A phenylalanine in a loop, with lysines and arginines all around it, marks this site on the target, a surface-adhesin E family protein from Kingella. The binder is a helical minibinder of 83 residues.

Target sequence, possibly one domain of the protein: MKKLSVLLCLLGLSGTGWAESLIIIGITNDGVLYGDLSSRTPNRAWFVYNYTKPQKLPFNPRKFYTQVKFYVEINCSTRQLAILTSISYSRSGRVIDNQTPQYPQLSYVTPGTWGEDMYQFVCHSYPQ

Starting binder: MSKLTPEELEKHIKELKKWQKKKLKEARDYDEEKGSLEDLEKEVDEVYSKKFDLFQDYPEGQDLLEEFDDRFDKYIDEKKAER

Backbone model:
């Protein structure tokens, strides 16, 4: 147990996707969408979108972001989702915007959109 | 769409650095008798937007813009707190 347990723990931590929490779930012309395995529950997960080009913040002309992290709740039986929190980051990793709406907007998952990729990640489980 | 040659990029980076140094000095040394702080902010915002568009594909320019924004905002906040 002593030596074998230590070896199995080390191999399990280093040799699998257990140490990597983000996997690619979508690629577009303007960026890459990742799902966070470590946060995934039956109806929620964190996601990361990395833009290839900086995006302007609509109401602040000197703020721009290249990455958004967002927490999404998905109803797997109705194919609906809501963004519970979104956080936008600069290239240097500073928080540019942080939104947690009191009443998250519910929307249907549309095939061929990021919503479909997020739905598949939470509801149909991607392999680790 | 508008790719810059290395020479053009170097020229634009030099121009950006000169402009930023000038505007940081104006913010640091702001004097209400010479104009409104809001007018300075508005001028900077207009030029900044154009520079953002120019440097969309050029990380050096993007880094300079972010560093400038941080420093400029600090000076502006200090001057507003003095009012």

The structures are all computed, as is every verdict on whether a swap helps, hurts or preserves binding; nothing here is measured.

That phenylalanine is the target's Phe64. At the start, the binder's second and third helices surround it with Tyr48, Phe52, Gln62 and Leu65, while acidic side chains face the target's Lys53, Lys56, Arg62, Lys63, Arg91 and Arg94. Each candidate makes one swap in the best design so far.

The first candidate is L65I, and it is predicted to bind more loosely than the starting design. Leu65, in the binder's third helix, rests against the target's Phe64; with isoleucine, no reliable placement of the binder emerges. The two are equally greasy, so shape may be the issue: isoleucine branches next to the backbone.

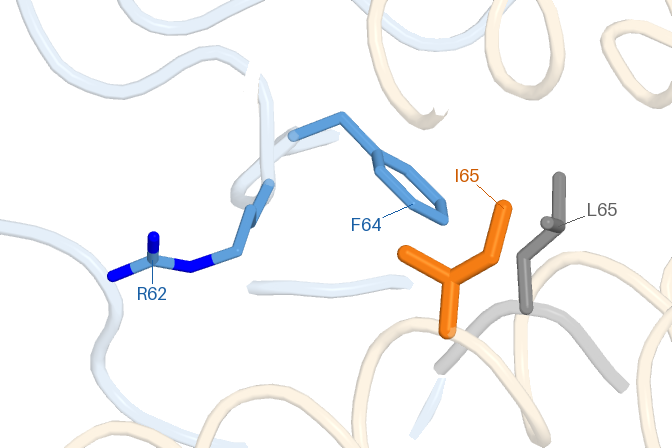
L65I near the target's Arg62 and Phe64, with the old side chain gray, the new one orange and target residues blue. These views use one predicted model apiece and draw its polar contacts as dashes; the text goes by what most predictions agree on, which may be fewer bonds.

Our model estimates that E66Y diminishes binding. Glu66, next along the helix, hydrogen-bonds to the target's Ser90 and Ser92 and forms a salt bridge with Arg94. Tyrosine instead lies against Phe64 and Ser90 and hydrogen-bonds to the Phe64 backbone, which apparently does not repay the loss of the carboxylate.

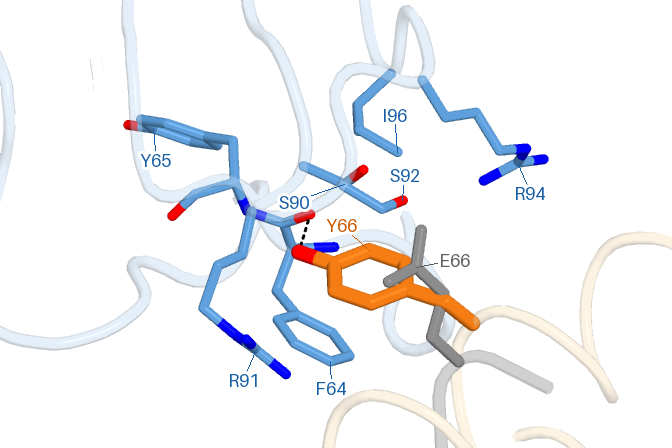
E66Y with the target's Phe64, Ser90, Ser92 and Arg94.

Probably, D69Y leaves the binder holding on about as tightly. Asp69, in the third helix, pairs with the target's Arg62 and Lys63. Tyrosine keeps touching both without the charge; the binder's Glu41 gains a salt bridge to Arg62, while its Asp73 loses one to Lys63. The changes may cancel, and Asp69 stays.

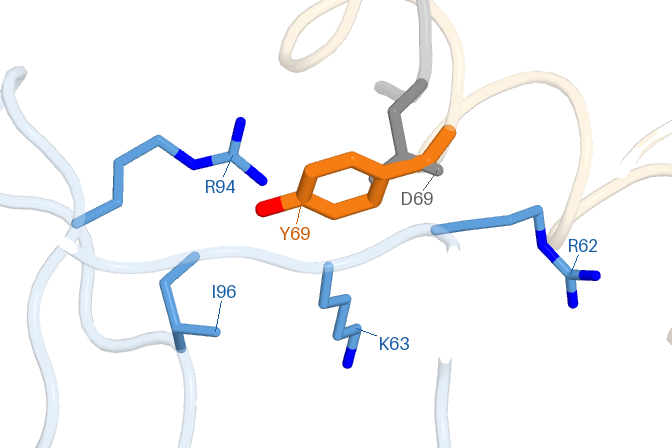
D69Y with the target's Arg62 and Lys63.

Q62W leaves the predicted grip much as it was. The binder's Gln62, early in the third helix, touches the target's Pro54 and Phe64, and tryptophan extends that to Lys53 and Arg91. The binder's Glu66 meanwhile meets Phe64 but loses its salt bridge to Arg94. The larger surface brings no clear gain, so glutamine remains.

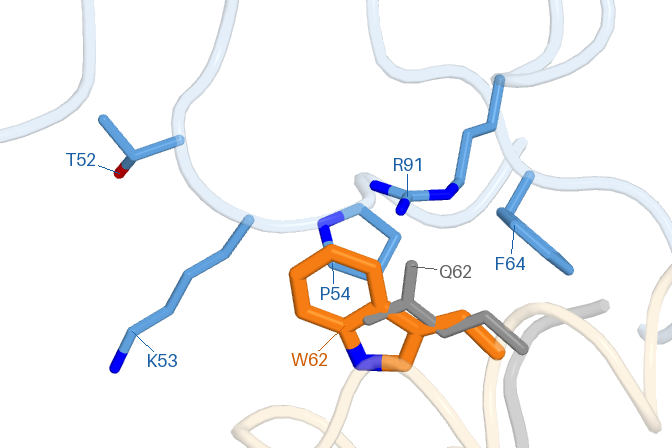
Q62W with the target's Lys53, Pro54, Phe64 and Arg91.

Next is D53L, a looser binder in the prediction than the best design so far. Asp53, in the second helix, forms a salt bridge with the target's Lys56. Leucine offers that charge no partner, a plausible reason why the modelled complex becomes uncertain.

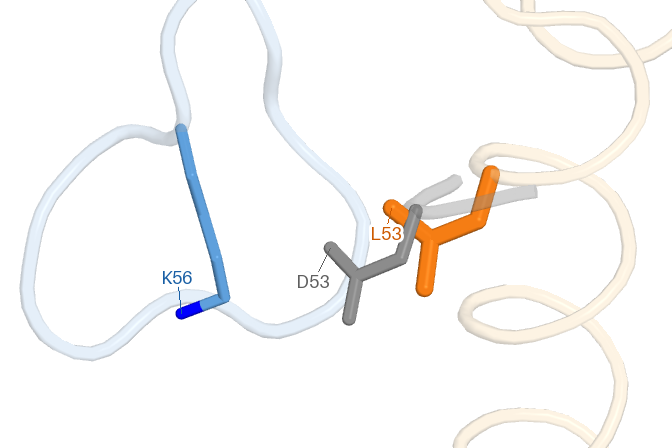
D53L beside the target's Lys56.

By our estimate, D63N weakens binding. The binder's Asp63 pairs with the target's Arg91 from the third helix, and with asparagine the model finds no convincing arrangement. Since the amide is nearly the same size, the negative charge is probably what counts.

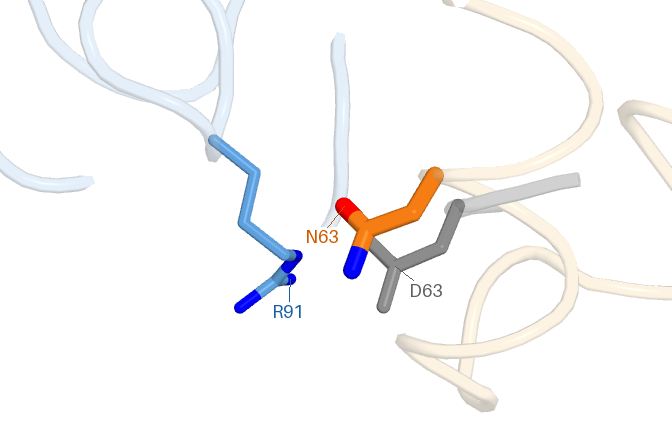
D63N beside the target's Arg91.

D70I probably makes the binder hold the target more tightly. Asp70, in the third helix, both leans on the target's Arg94 and forms a salt bridge with it; isoleucine keeps only the nonpolar contact. An arginine has a hydrocarbon stem and a flat face that may suit a greasy neighbor, and exposed ion pairs can be worth little. This becomes the best design so far.

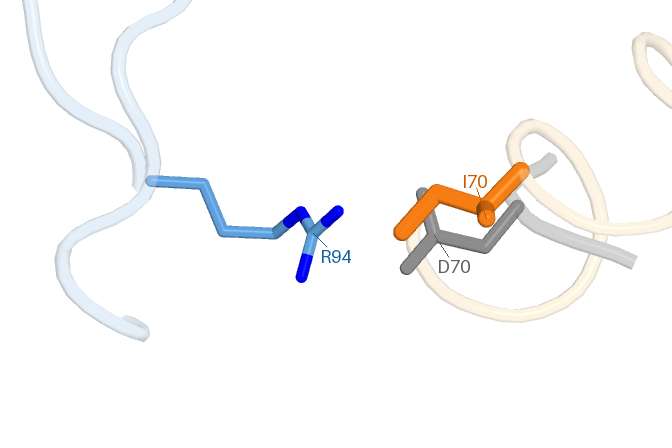
D70I beside the target's Arg94.

L65Y leaves the computed hold far looser than that of the Ile70 design. Tyrosine still meets the target's Phe64, as leucine does, but the second helix changes its contacts. The binder's Val44, Tyr48 and Gln56 newly touch the target's Arg62, Pro61 and Lys53, respectively. Yet Tyr48 loses its hydrogen bond to the Arg62 backbone, and the binder's Ser49 and Asp53 let go of Lys56. As with isoleucine, I suspect poor fit, this time from a ring that disturbs its neighbors.

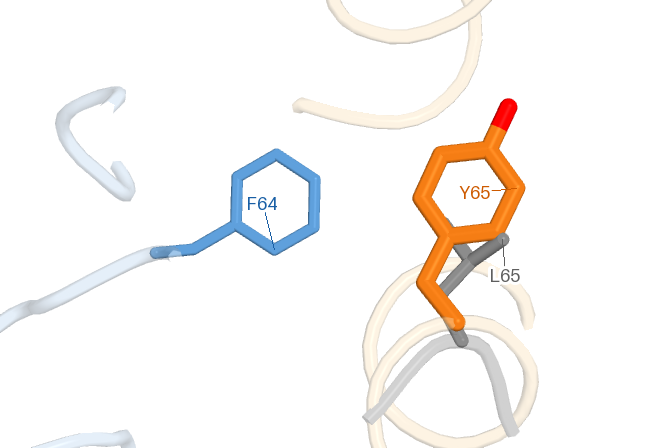
L65Y beside the target's Phe64.

With E66V, the candidate is predicted to be a much looser binder. In the best design so far, Glu66 hydrogen-bonds to the target's Ser90 and Ser92. Valine is short and cannot make such bonds, and the binder no longer has a well-defined position on the target.

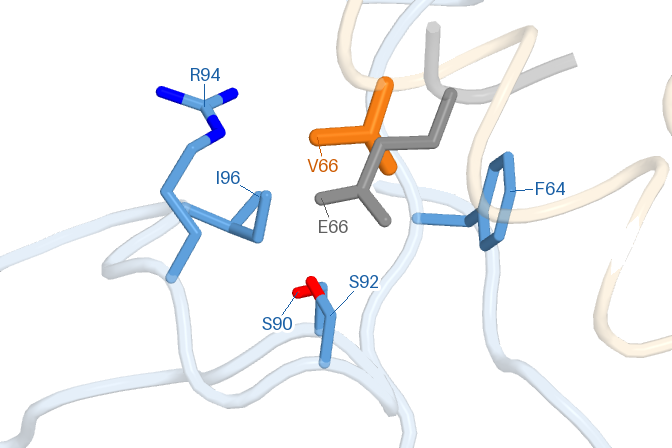
E66V with the target's Phe64, Ser90, Ser92 and Arg94.

Our model estimates that Y48F boosts binding. Tyr48, in the second helix, sits against the target's Arg62 and Phe64 and hydrogen-bonds to the Arg62 backbone. Phenylalanine keeps the ring contacts and gives up that bond, and the binder's Gln62 comes away from Phe64. The contacts alone do not explain the gain, though the hydroxyl may cost more to strip of water than its bond returns. Phe48 is carried forward alongside Ile70.

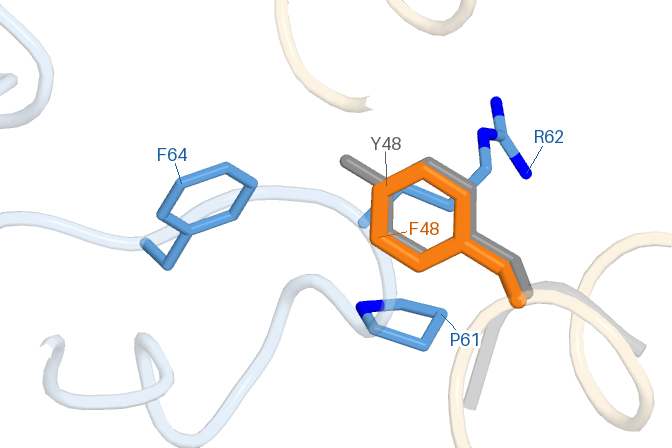
Y48F with the target's Pro61, Arg62 and Phe64.

In all likelihood, P59L leaves the binder holding far less tightly. Pro59, at the start of the third helix, now nestles against the target's Arg91, and with leucine no trustworthy complex is obtained. Proline often suits a helix's first turn, so the swap may cost backbone shape as well as that contact.

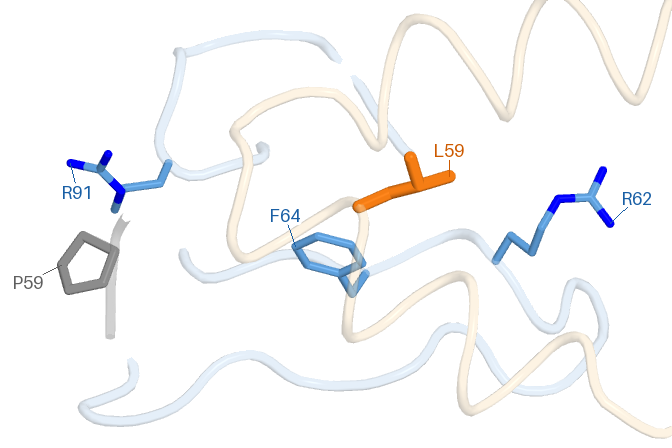
P59L laid onto the earlier design's pose, with the target's Arg62, Phe64 and Arg91.

E66M loosens the predicted hold. Methionine is long enough to touch the target's Phe64, Ser90 and Ile96, but glutamate's hydrogen bonds to Ser90 and Ser92 go, as does the contact between the binder's Pro59 and the target's Arg91. Again, added packing seems a poor substitute for the carboxylate.

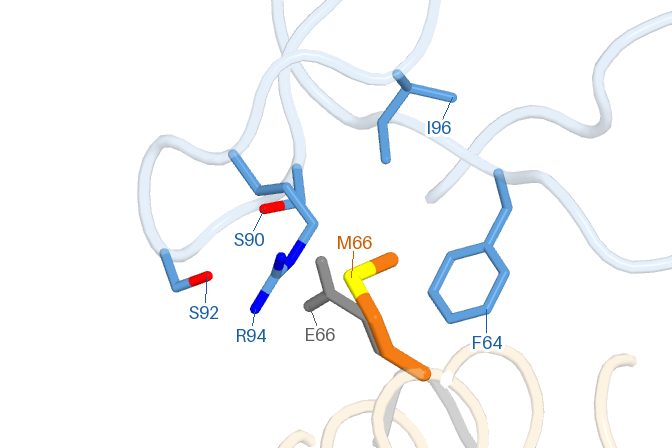
E66M with the target's Phe64, Ser90, Ser92 and Ile96.

The next candidate carries E26R and is expected to bind about as tightly as the best design so far. The position lies in the binder's first helix, where neither side chain makes lasting contact with the target. That is presumably why even a charge reversal passes unnoticed, and Glu26 is kept.

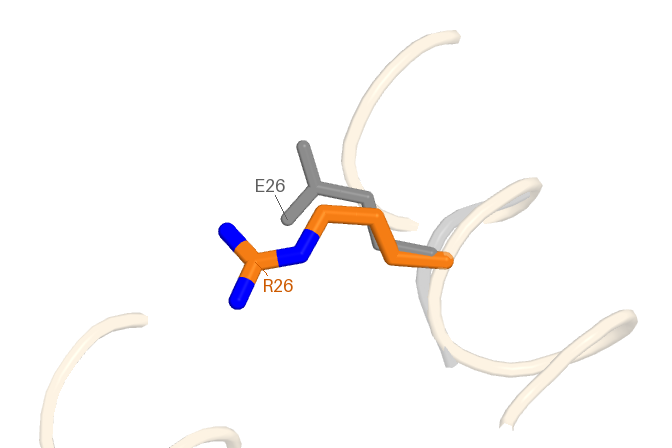
E26R, with no target residue close enough to be drawn.

According to the model, F52V leaves binding essentially unchanged. Phe52, in the second helix, touches the target's Pro54, Lys56 and Phe64, and the smaller valine reaches them too. The binder's Ser49 gains a backbone hydrogen bond with Lys56 and its Gln56 meets Lys53 and Pro54, while its Asp69 loses packing against Lys63. A ring appears optional here, but the swap is not adopted.

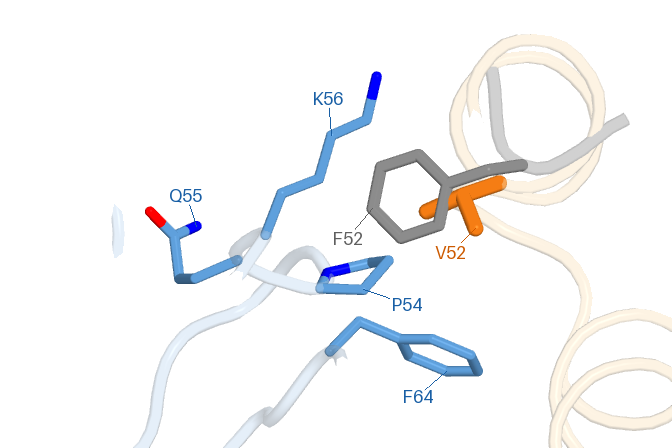
F52V with the target's Pro54, Lys56 and Phe64.

Probably, F48L leaves the binder much more loosely bound. Leucine still touches the target's Arg62 but misses Phe64, which both phenylalanine and tyrosine reach, and the binder's Asp69 stops packing against Lys63. This position seems to need an aromatic ring to span Arg62 and Phe64.

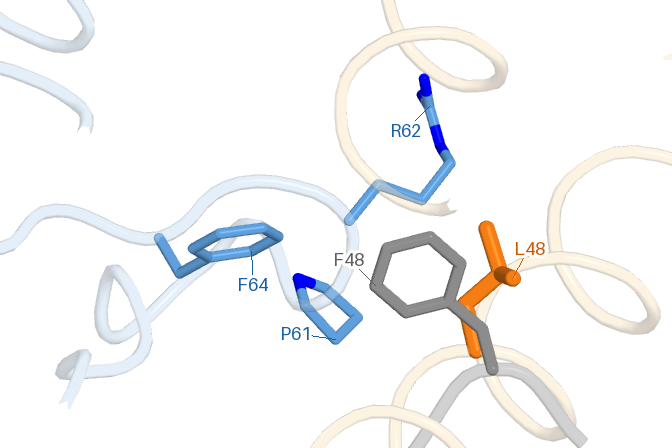
F48L with the target's Pro61, Arg62 and Phe64.

E66R leaves the predicted hold far looser. In place of the glutamate that bonds to the target's Ser90 and Ser92, it puts a positive charge near Arg91 and Arg94, and the model cannot place the binder with any assurance. Repulsion may add to the loss of the carboxylate that every swap at this position shares.

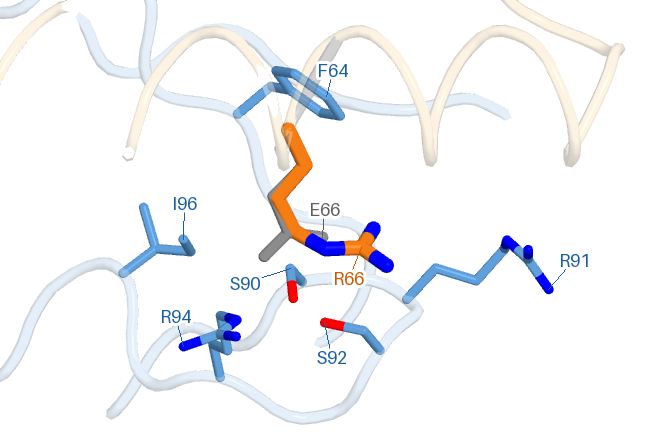
E66R laid onto the earlier design's pose, with the target's Ser90, Arg91, Ser92 and Arg94.

The best design overall carries D70I and Y48F. It is predicted to bind far better than the start, and its interface is modelled with confidence.

Final binder: MSKLTPEELEKHIKELKKWQKKKLKEARDYDEEKGSLEDLEKEVDEVFSKKFDLFQDYPEGQDLLEEFDIRFDKYIDEKKAER

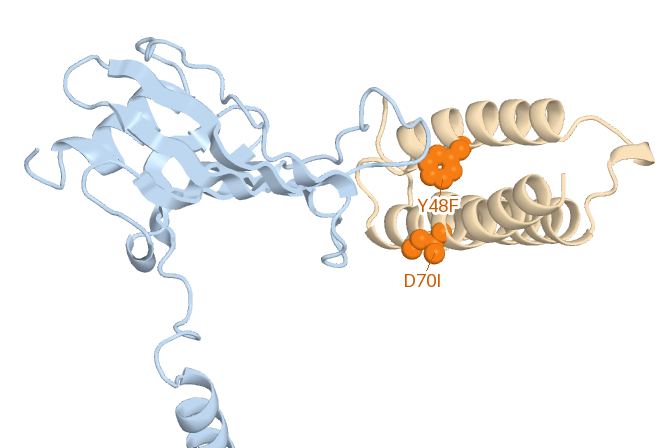
The whole final complex, with the target pale blue, the binder pale orange and the side chains that differ from the start as orange spheres.

What the predictions favor is a well-fitted nonpolar core around the target's Phe64. Binder position 48 wants an aromatic ring, with phenylalanine ahead of tyrosine and leucine well behind. Position 65 prefers leucine to isoleucine or tyrosine. There is more freedom at 52, where valine serves, and at 62 and 69, which accept large rings without benefit.

Around that core, the predictions favor keeping the binder's Asp53 against the target's Lys56, Asp63 and Pro59 against Arg91, and Glu66 against Ser90 and Ser92. Avoid neutralizing those acids, and especially avoid valine or arginine at 66 and leucine at 59. Not every basic residue on the target needs another acid, however: opposite Arg94, isoleucine at position 70 is predicted to do better than aspartate.